Target, the plasmid stabilization protein from unclassified Devosia: MKVILTEPAEADLEDIADFIAQDNAARAESFVAEIIERCLSLGEAPERHVVYARVLHQDIRRCPYGAYLIFYAVEGDNVEITRVIHGARDYARIFFPEED

Starting nanobody (VHH), numbered sequentially along the chain, as is the target: QVQLVESGGGLVQAGGSLRLSCAASGRTDGIAISGWFRQAPGKEREFVAVVFWEDGSTDYAHSVKGRFTISRDNAKNTVYLQMNSLKPEDTAVYYCAVNRALRGGRTRAYWGQGTQVTVSS

Structure prediction before any mutation:
């Protein structure tokens, strides 16, 4: 299947790259490339990872990569990457943002 | 449009146990991850524990790992926090939170009103 990075996922990858690049620009580039390669691998047997949530008739799945979690869904003939987050550090900020 | 009702807080001696409950009602389809957070006076709200709704996997803050257990009952739309070996530094208002996954990768968070836990020495 074709793998598509959504705008939120692209922004997530930029944030990850910026965070790492504060200390090591070359590692920021190589790490983001590793995550993208992992995302592209989801085009093969995309149903192999656990379901994170079921929204109507769509399964949203999560795939681990080190301390990171890759969230994706099958949309038509495509695998769409919806978010890439750091697990324990990002739960509050990503899943439970404070409201007003 | 999710309402969260917390219960189970109170006063307990150090070394004791409490079990918090958080029942979700309203639009509960698509609940993906639930959690407990706490806030002591003069401090920022901090992460305590999360549970992923579909597979039941969990994660914890370092300060509570091994003492606290989060769980859920999908049929009742309820998340629990079992707190054992309580310490005075666990004293805080505990908040339940729920994340609903929506179409297009969007999410929505809902928070409870909080329940006071006080651990006396």
């Amino acid at each position: 299947m074709k793998v598509i990075l959504t705008e939120p996922a692209e922004a997530d990858l930029e944030d990850i790259a910026d965070f790492i690049a504060q200390d090591n620009a070359a590692r920021a580039e190589s790490f983001v490339a590793e995550i993208i390669e992992r995302c592209l691998s989801l085009g093969e047997a995309p149903e192999r990872h656990v379901v994170y949530a079921r929204v109507l008739h769509q399964d949203i799945r999560r795939c681990p990569y080190g301390a990171y979690l890759i969230f994706y869904a099958v949309e038509g003939d495509n695998v769409e990457i919806t978010r890439v987050i750091h697990g324990a550090r990002d739960y509050a900020r990503i899943f439970f943002p404070e409201e007003d | 449009q999710v309402q969260l009702v917390e219960s189970g807080g109170g006063l307990v001696q150090a070394g004791g146990s409490l079990r918090l409950s958080c029942a979700a009602s309203g639009r509960t389809d698509g609940i993906a991850i639930s959690g407990w957070f706490r806030q002591a006076p003069g401090k920022e709200r901090e992460f305590v524990a999360v549970v992923f709704w579909e597979d039941g996997s969990t994660d914890y803050a370092h300060s509570v790992k091994g003492r606290f257990t989060i769980s859920r009952d999908n049929a009742k739309n309820t998340v629990y926090l079992q707190m054992n070996s309580l310490k005075p530094e666990d004293t805080a208002v505990y908040y339940c939170a729920v994340n609903r996954a929506l179409r297009g990768g969007r999410t929505r968070a809902y928070w409870g009103q909080g329940t006071q836990v006080t651990v006396s020495s």

All structures and binding outcomes here are computational predictions, and none came from an assay.

## Design 1: V50L

Val50, in the binder's CDR2, rested against the target's Tyr91 and Phe96. The V50L variant was predicted to bind about as strongly as the parent sequence. Leucine kept Tyr91 but lost Phe96, so this aromatic patch apparently tolerated a slightly longer aliphatic side chain without rewarding it. The mutation was not kept.

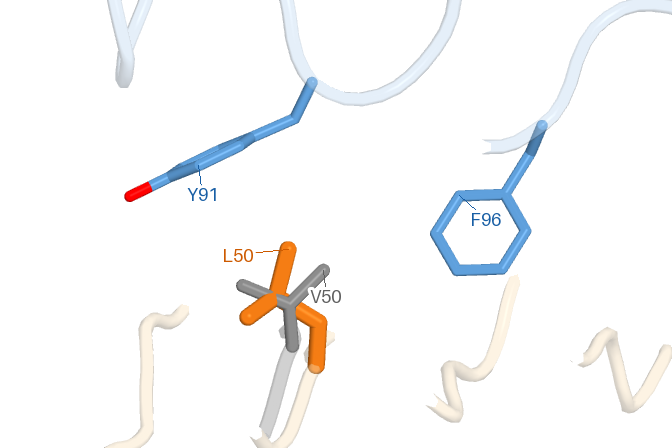
V50L beside target Tyr91 and Phe96, with the old side chain gray, the new one orange and target residues blue. Throughout, dashed lines are the polar contacts of just the one model drawn; the text counts only contacts that most of the models share.

## Design 2: V98L

Val98 in CDR3 only grazed the target's Phe96. In the prediction, V98L left the binder neither more nor less potent. Leucine made no better contact, and binder Asn99 lost its packing against target Phe95. The position was probably too peripheral for the extra carbon to help, and valine stayed.

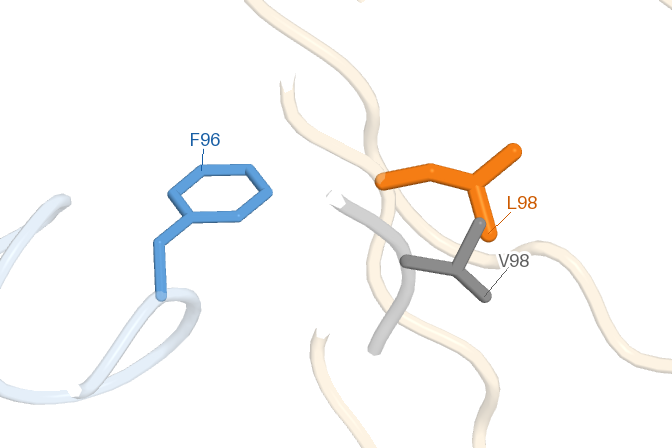
V98L near target Phe96.

## Design 3: A32L

Ala32 in CDR1 lay against the target's Tyr52. With A32L, predicted binding came out about equal to the parent sequence. Leucine also reached target Ala53, and binder Asp55 picked up target Val50. However, binder Ile33 lost its packing on Tyr52, Asn99 its hydrogen bond to Tyr52, and Arg103 its contact with target Leu56. Gains and losses may have cancelled, and alanine stayed.

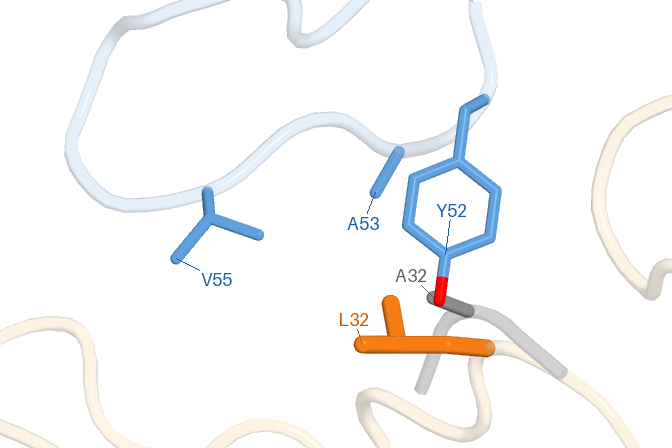
A32L with target Tyr52, Ala53 and Val55.

## Design 4: N99D+A101Y

In CDR3, Asn99 hydrogen-bonded to the target's Tyr52 and Phe95 backbone and packed against Phe95 and Phe96. Binder Ala101 merely brushed target Tyr52, Ala53, Val55 and Ile60. Predicted affinity worsened with N99D+A101Y, and the pair was dropped. No reliable pose emerged. Aspartate puts a charge beside aromatic rings and cannot donate a hydrogen bond to a backbone carbonyl, while tyrosine adds much bulk, so either could have been responsible.

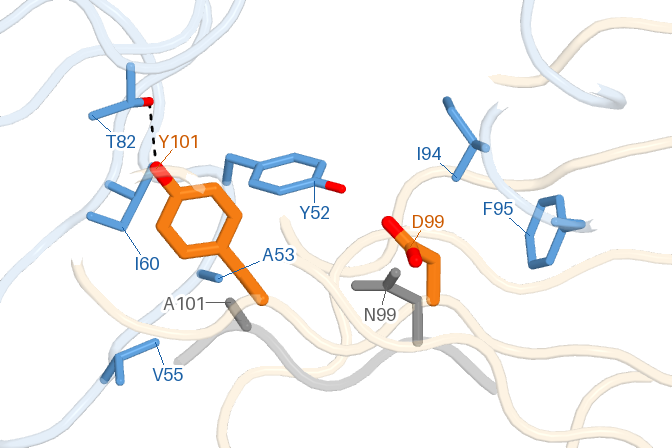
N99D+A101Y with target Tyr52, Ala53, Val55 and Phe95.

## Design 5: E54R

The binder's Glu54, in CDR2, touched target Val51 and Tyr52 and formed a salt bridge with the target's own Arg54. For the E54R variant, modelled binding improved, making it the parent sequence. The arginine lay against Val51 and Ala53, with its positive charge close to target Arg54. Binder Trp111 gained a hydrogen bond to the target's Phe96 backbone, while binder Phe52 lost target Tyr91. The contacts did not readily explain the gain, though the salt bridge was evidently dispensable.

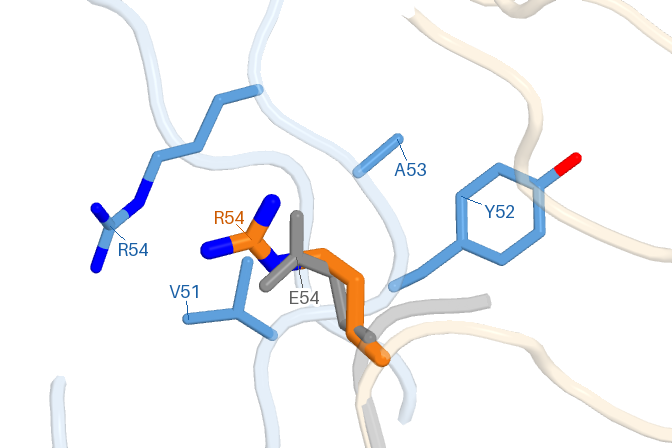
E54R with target Val51, Tyr52, Ala53 and Arg54.

## Design 6: D59Y

Asp59 in CDR2 both hydrogen-bonded to and packed against Tyr91, on a target helix. The D59Y variant was predicted to bind far less strongly than the parent sequence and was discarded. It could not be placed on the target with confidence. A compact carboxylate is a good partner for a tyrosine hydroxyl, and a large ring probably could not reproduce that geometry.

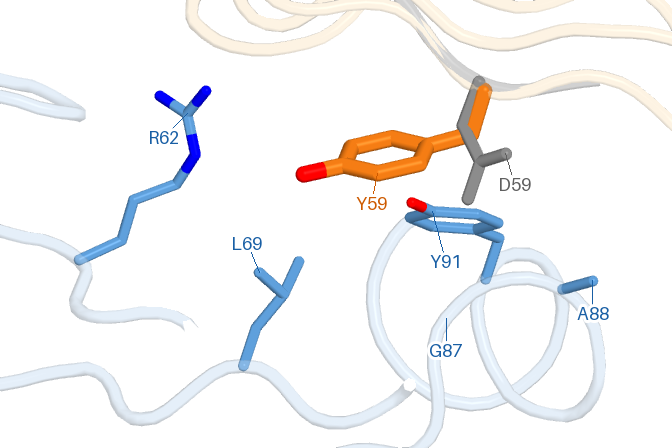
D59Y laid onto the earlier design's pose, near target Arg62, Ala88 and Tyr91.

## Design 7: F52L

The binder's Phe52, in CDR2, sat against target Tyr52 and Arg62. F52L rendered the binder far less potent in the prediction, so phenylalanine stayed. The variant had no dependable pose. A flat aromatic face suits both a tyrosine ring and an arginine's guanidinium group, and leucine's hydrophobicity alone was probably no substitute.

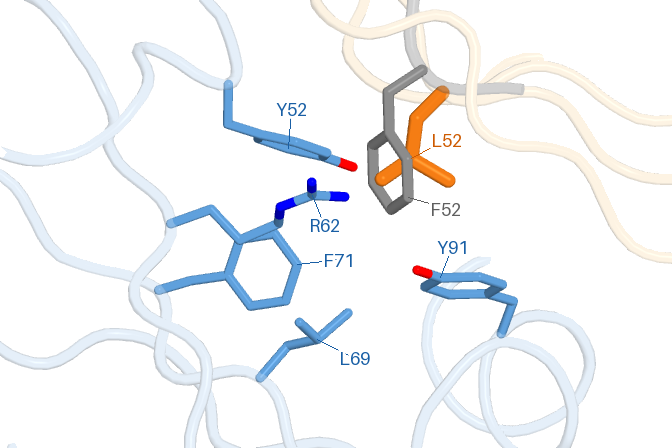
F52L with target Tyr52, Arg62 and Tyr91.

## Design 8: A32L+V50Y

Binder Ala32 touched target Tyr52, and binder Val50 touched target Tyr91 and Phe96. With A32L+V50Y, computed binding came out far weaker than for the parent sequence, and neither mutation was kept. The pose was uncertain. Since A32L alone had been neutral, crowding by tyrosine at position 50 was the likelier cause, although that earlier test lacked E54R.

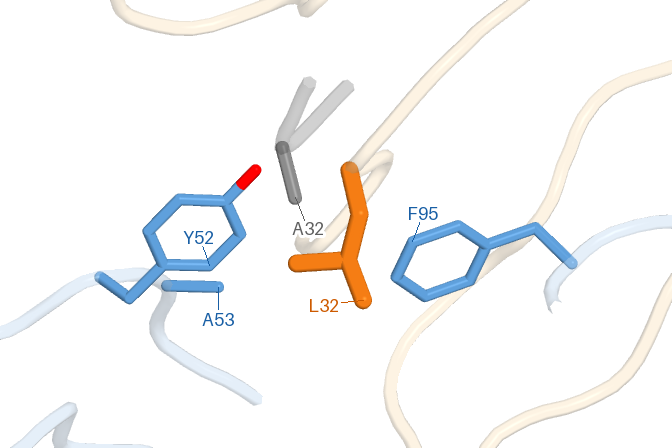
A32L, one mutation of this pair, with target Tyr52, Ala53 and Phe95.

## Design 9: I33P

Ile33 in CDR1 nestled among the target's Tyr52, Tyr91, Phe95 and Phe96. Predicted affinity fell sharply with I33P, which was rejected. No convincing complex was found. Proline offers less hydrophobic reach and restricts the backbone, so it probably could not fill this aromatic cluster as isoleucine had.

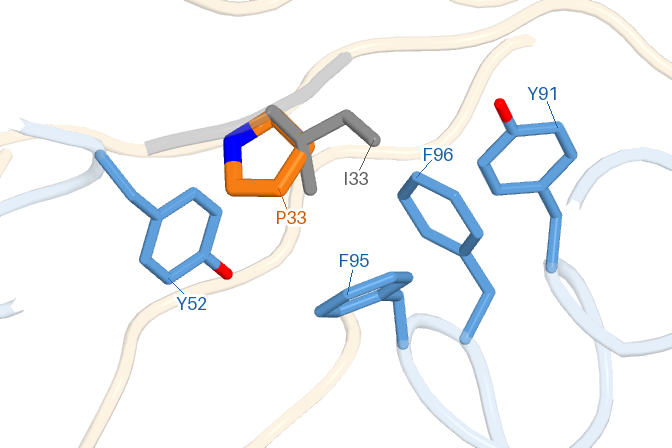
I33P laid onto the earlier design's pose, among target Tyr52, Tyr91, Phe95 and Phe96.

## Design 10: A101P+Y110F

In CDR3, Ala101 made only glancing contact with target Tyr52, Ala53 and Val55, and Tyr110 had no consistent target contact. For the A101P+Y110F variant, predicted binding improved, and both mutations joined E54R in the parent sequence.

Pro101 settled against Tyr52 and Ala53, while Phe110 still had no steady partner. Binder Phe52 regained target Tyr91, and Asp55 picked up target Val50. Binder Ile33 lost Tyr91, Arg103 lost Val55, and Trp111 lost its hydrogen bond to Phe96. Proline may have stiffened the loop while fitting snugly against the target strand, but neither mutation was tested alone.

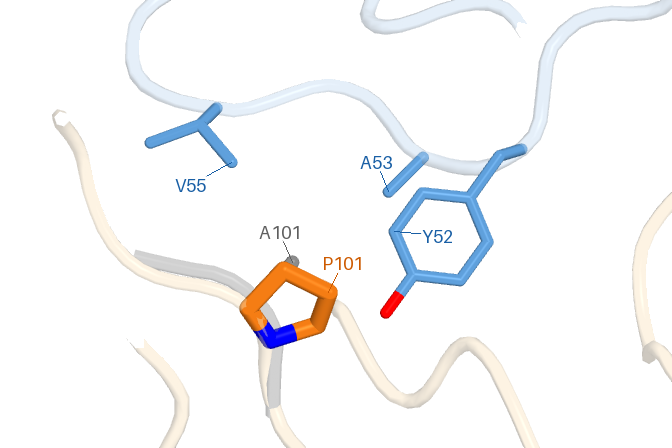
A101P with target Tyr52, Ala53 and Val55.

## Design 11: T107S

Thr107 in CDR3 leaned on the target's Phe95 and Pro97. The T107S variant was predicted to bind more strongly than the parent sequence and replaced it. Serine kept Phe95 and gave up Pro97, so no added contact explained the gain. Removing the branching methyl may have let the loop sit more comfortably.

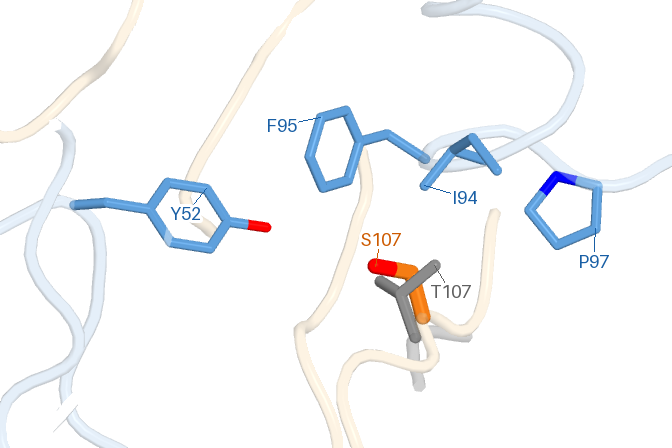
T107S with target Phe95 and Pro97.

## Design 12: F52E+S107Y

Binder Phe52 now packed against target Tyr52, Arg62 and Tyr91, and binder Ser107 against target Phe95. F52E+S107Y rendered the binder far less potent in the model, and both were dropped. There was no trustworthy pose. Losing the ring at position 52 could have been enough, as with F52L, even though glutamate might pair with Arg62. The tyrosine's share could not be separated.

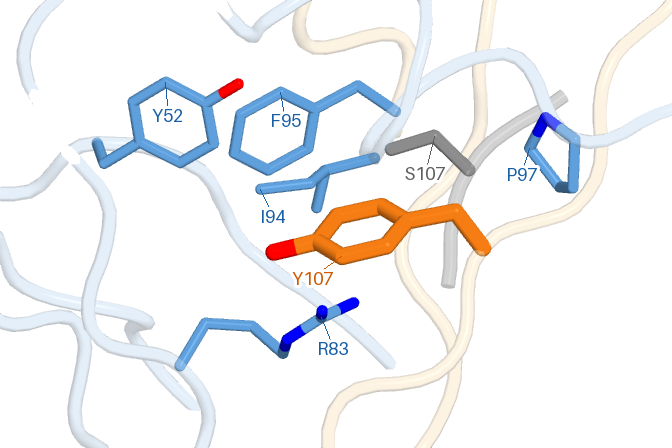
S107Y, one mutation of this pair, with target Tyr52, Phe95 and Pro97.

## Design 13: D59F

Binder Asp59 still held target Tyr91 through packing and a hydrogen bond. With D59F, predicted binding came out far weaker than for the parent sequence, so aspartate stayed. The placement was again unreliable. Phenylalanine cannot supply that hydrogen bond, and because tyrosine had fared similarly, the site seemed to need a small polar acceptor.

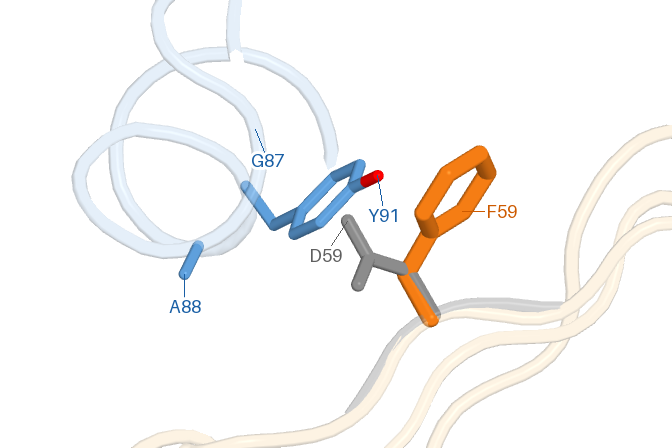
D59F laid onto the earlier design's pose, near target Gly87, Ala88 and Tyr91.

## Design 14: V50I+P101L

Binder Val50 contacted target Tyr91 and Phe96, while Pro101 lay on target Tyr52 and Ala53. Predicted affinity dropped steeply with V50I+P101L, and the pair was set aside. No pose could be trusted. The earlier tolerance of V50L hinted that replacing proline was the costlier change, but isoleucine branches differently from leucine and could also have fitted poorly.

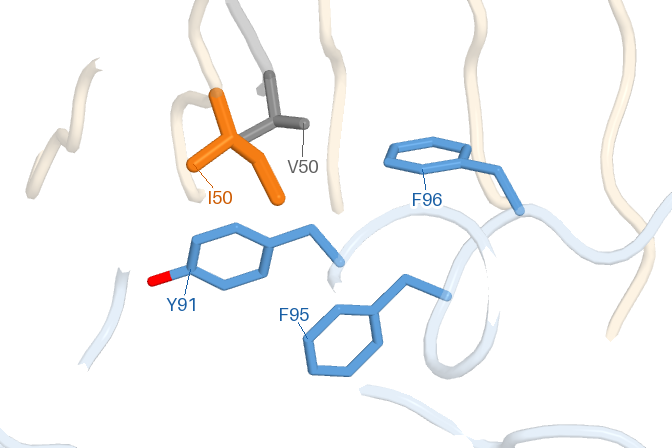
V50I, one mutation of this pair, with target Tyr91, Phe95 and Phe96.

## Design 15: S107E

Binder Ser107 touched the target's Phe95. For the S107E variant, modelled binding deteriorated, and serine was retained. Glutamate kept Phe95 and even added a hydrogen bond to target Tyr52. Stripping water from a carboxylate beside an aromatic surface may have cost more than that bond returned. Serine's advantage over threonine also pointed to a preference for small size.

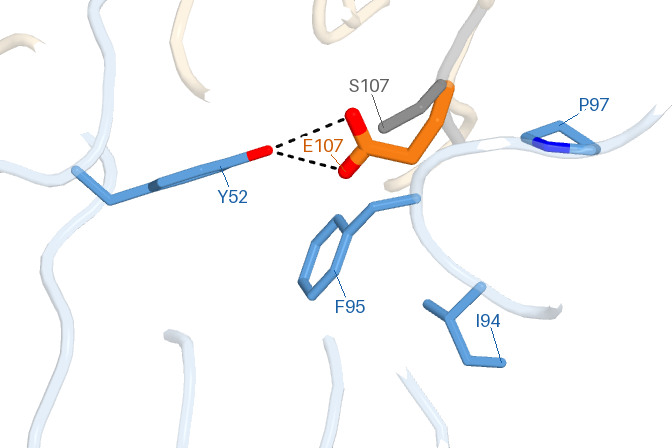
S107E with target Tyr52 and Phe95.

## Design 16: I33Y

Binder Ile33 now packed against target Tyr52, Phe95 and Phe96. The I33Y variant was predicted to bind far less strongly than the parent sequence and was not kept. Its position on the target was unresolved. Tyrosine was probably too large or too polar for this cluster. Together with I33P, this suggested a close fit around isoleucine.

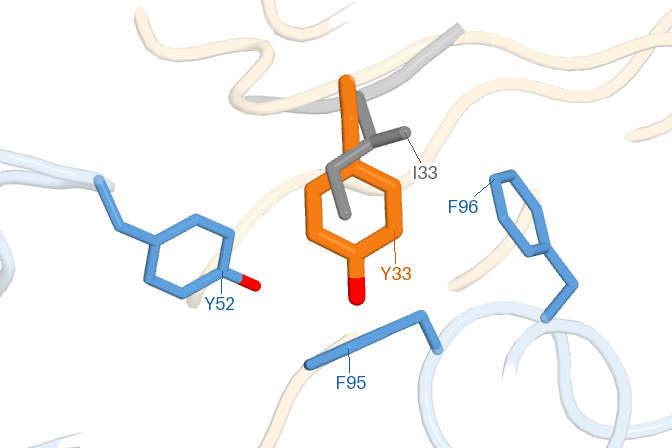
I33Y laid onto the earlier design's pose, among target Tyr52, Phe95 and Phe96.

## Design 17: A32Y

The target partner of binder Ala32 was still Tyr52. A32Y rendered the binder far less potent in the prediction, so alanine remained. Yet the tyrosine packed against Tyr52 and Ala53 and hydrogen-bonded to the backbone of target Arg54. These contacts did not explain the loss. Perhaps the site could accommodate leucine but strained around a rigid ring.

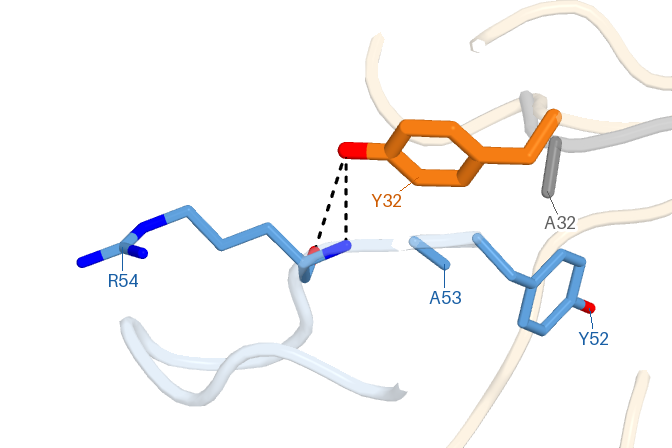
A32Y with target Tyr52, Ala53 and Arg54.

## Design 18: G105I

Gly105 in CDR3 made a backbone hydrogen bond to the target's Arg83. With G105I, predicted binding came out far weaker than for the parent sequence, and glycine was kept. Isoleucine packed against target Tyr52, Phe71, Arg83, Ile94 and Phe95, and its backbone bonded to Tyr52 instead.

Binder Ile33 regained Tyr91, and Asn99 traded its hydrogen bond with Tyr52 for one with the Phe95 backbone. Binder Arg103 lost Leu56, and Ser107 lost Phe95. The branched side chain probably forced a loop rearrangement that cost more than the new packing repaid.

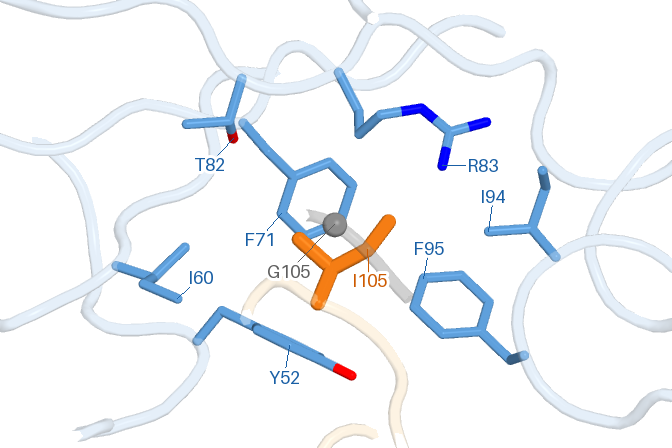
G105I with the old binder laid onto the new pose, among target Tyr52, Phe71, Arg83, Ile94 and Phe95.

## What this target wants from a binder

The best design was design 11, carrying E54R+A101P+T107S+Y110F, and it was predicted to bind far more strongly than the starting nanobody, with a confidently modelled interface.

Its sequence: QVQLVESGGGLVQAGGSLRLSCAASGRTDGIAISGWFRQAPGKEREFVAVVFWRDGSTDYAHSVKGRFTISRDNAKNTVYLQMNSLKPEDTAVYYCAVNRPLRGGRSRAFWGQGTQVTVSS

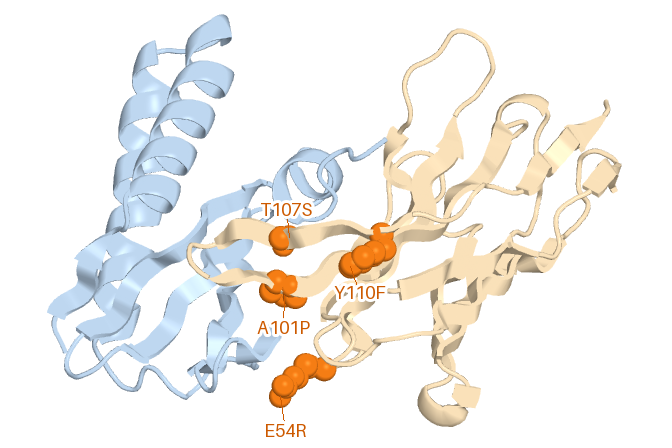
The final complex, with the target pale blue, the binder pale orange and side chains that differ from the start as orange spheres.

The predictions favored close packing around the target's aromatic Tyr52, Tyr91, Phe95 and Phe96. On the binder, that meant isoleucine at 33, a modest aliphatic residue at 50, phenylalanine at 52, aspartate at 59 to bond with Tyr91, and probably asparagine at 99 to bond with Tyr52. Binder Phe37, Phe47, Ala97, Ala109 and Trp111 also covered this patch, while Asp55 and Ser57 engaged target Arg62 and Arg45 paired with target Glu98. None of those supporting positions was varied.

Around that core, the predictions favored arginine at 54, glycine at 105, serine at 107, and proline at 101 together with phenylalanine at 110. They argued against aromatic rings at 32, 33 and 59, proline at 33, loss of the ring at 52, and glutamate at 107. Extra contacts were a poor guide on their own, since S107E, A32Y and G105I each added some and still weakened predicted binding.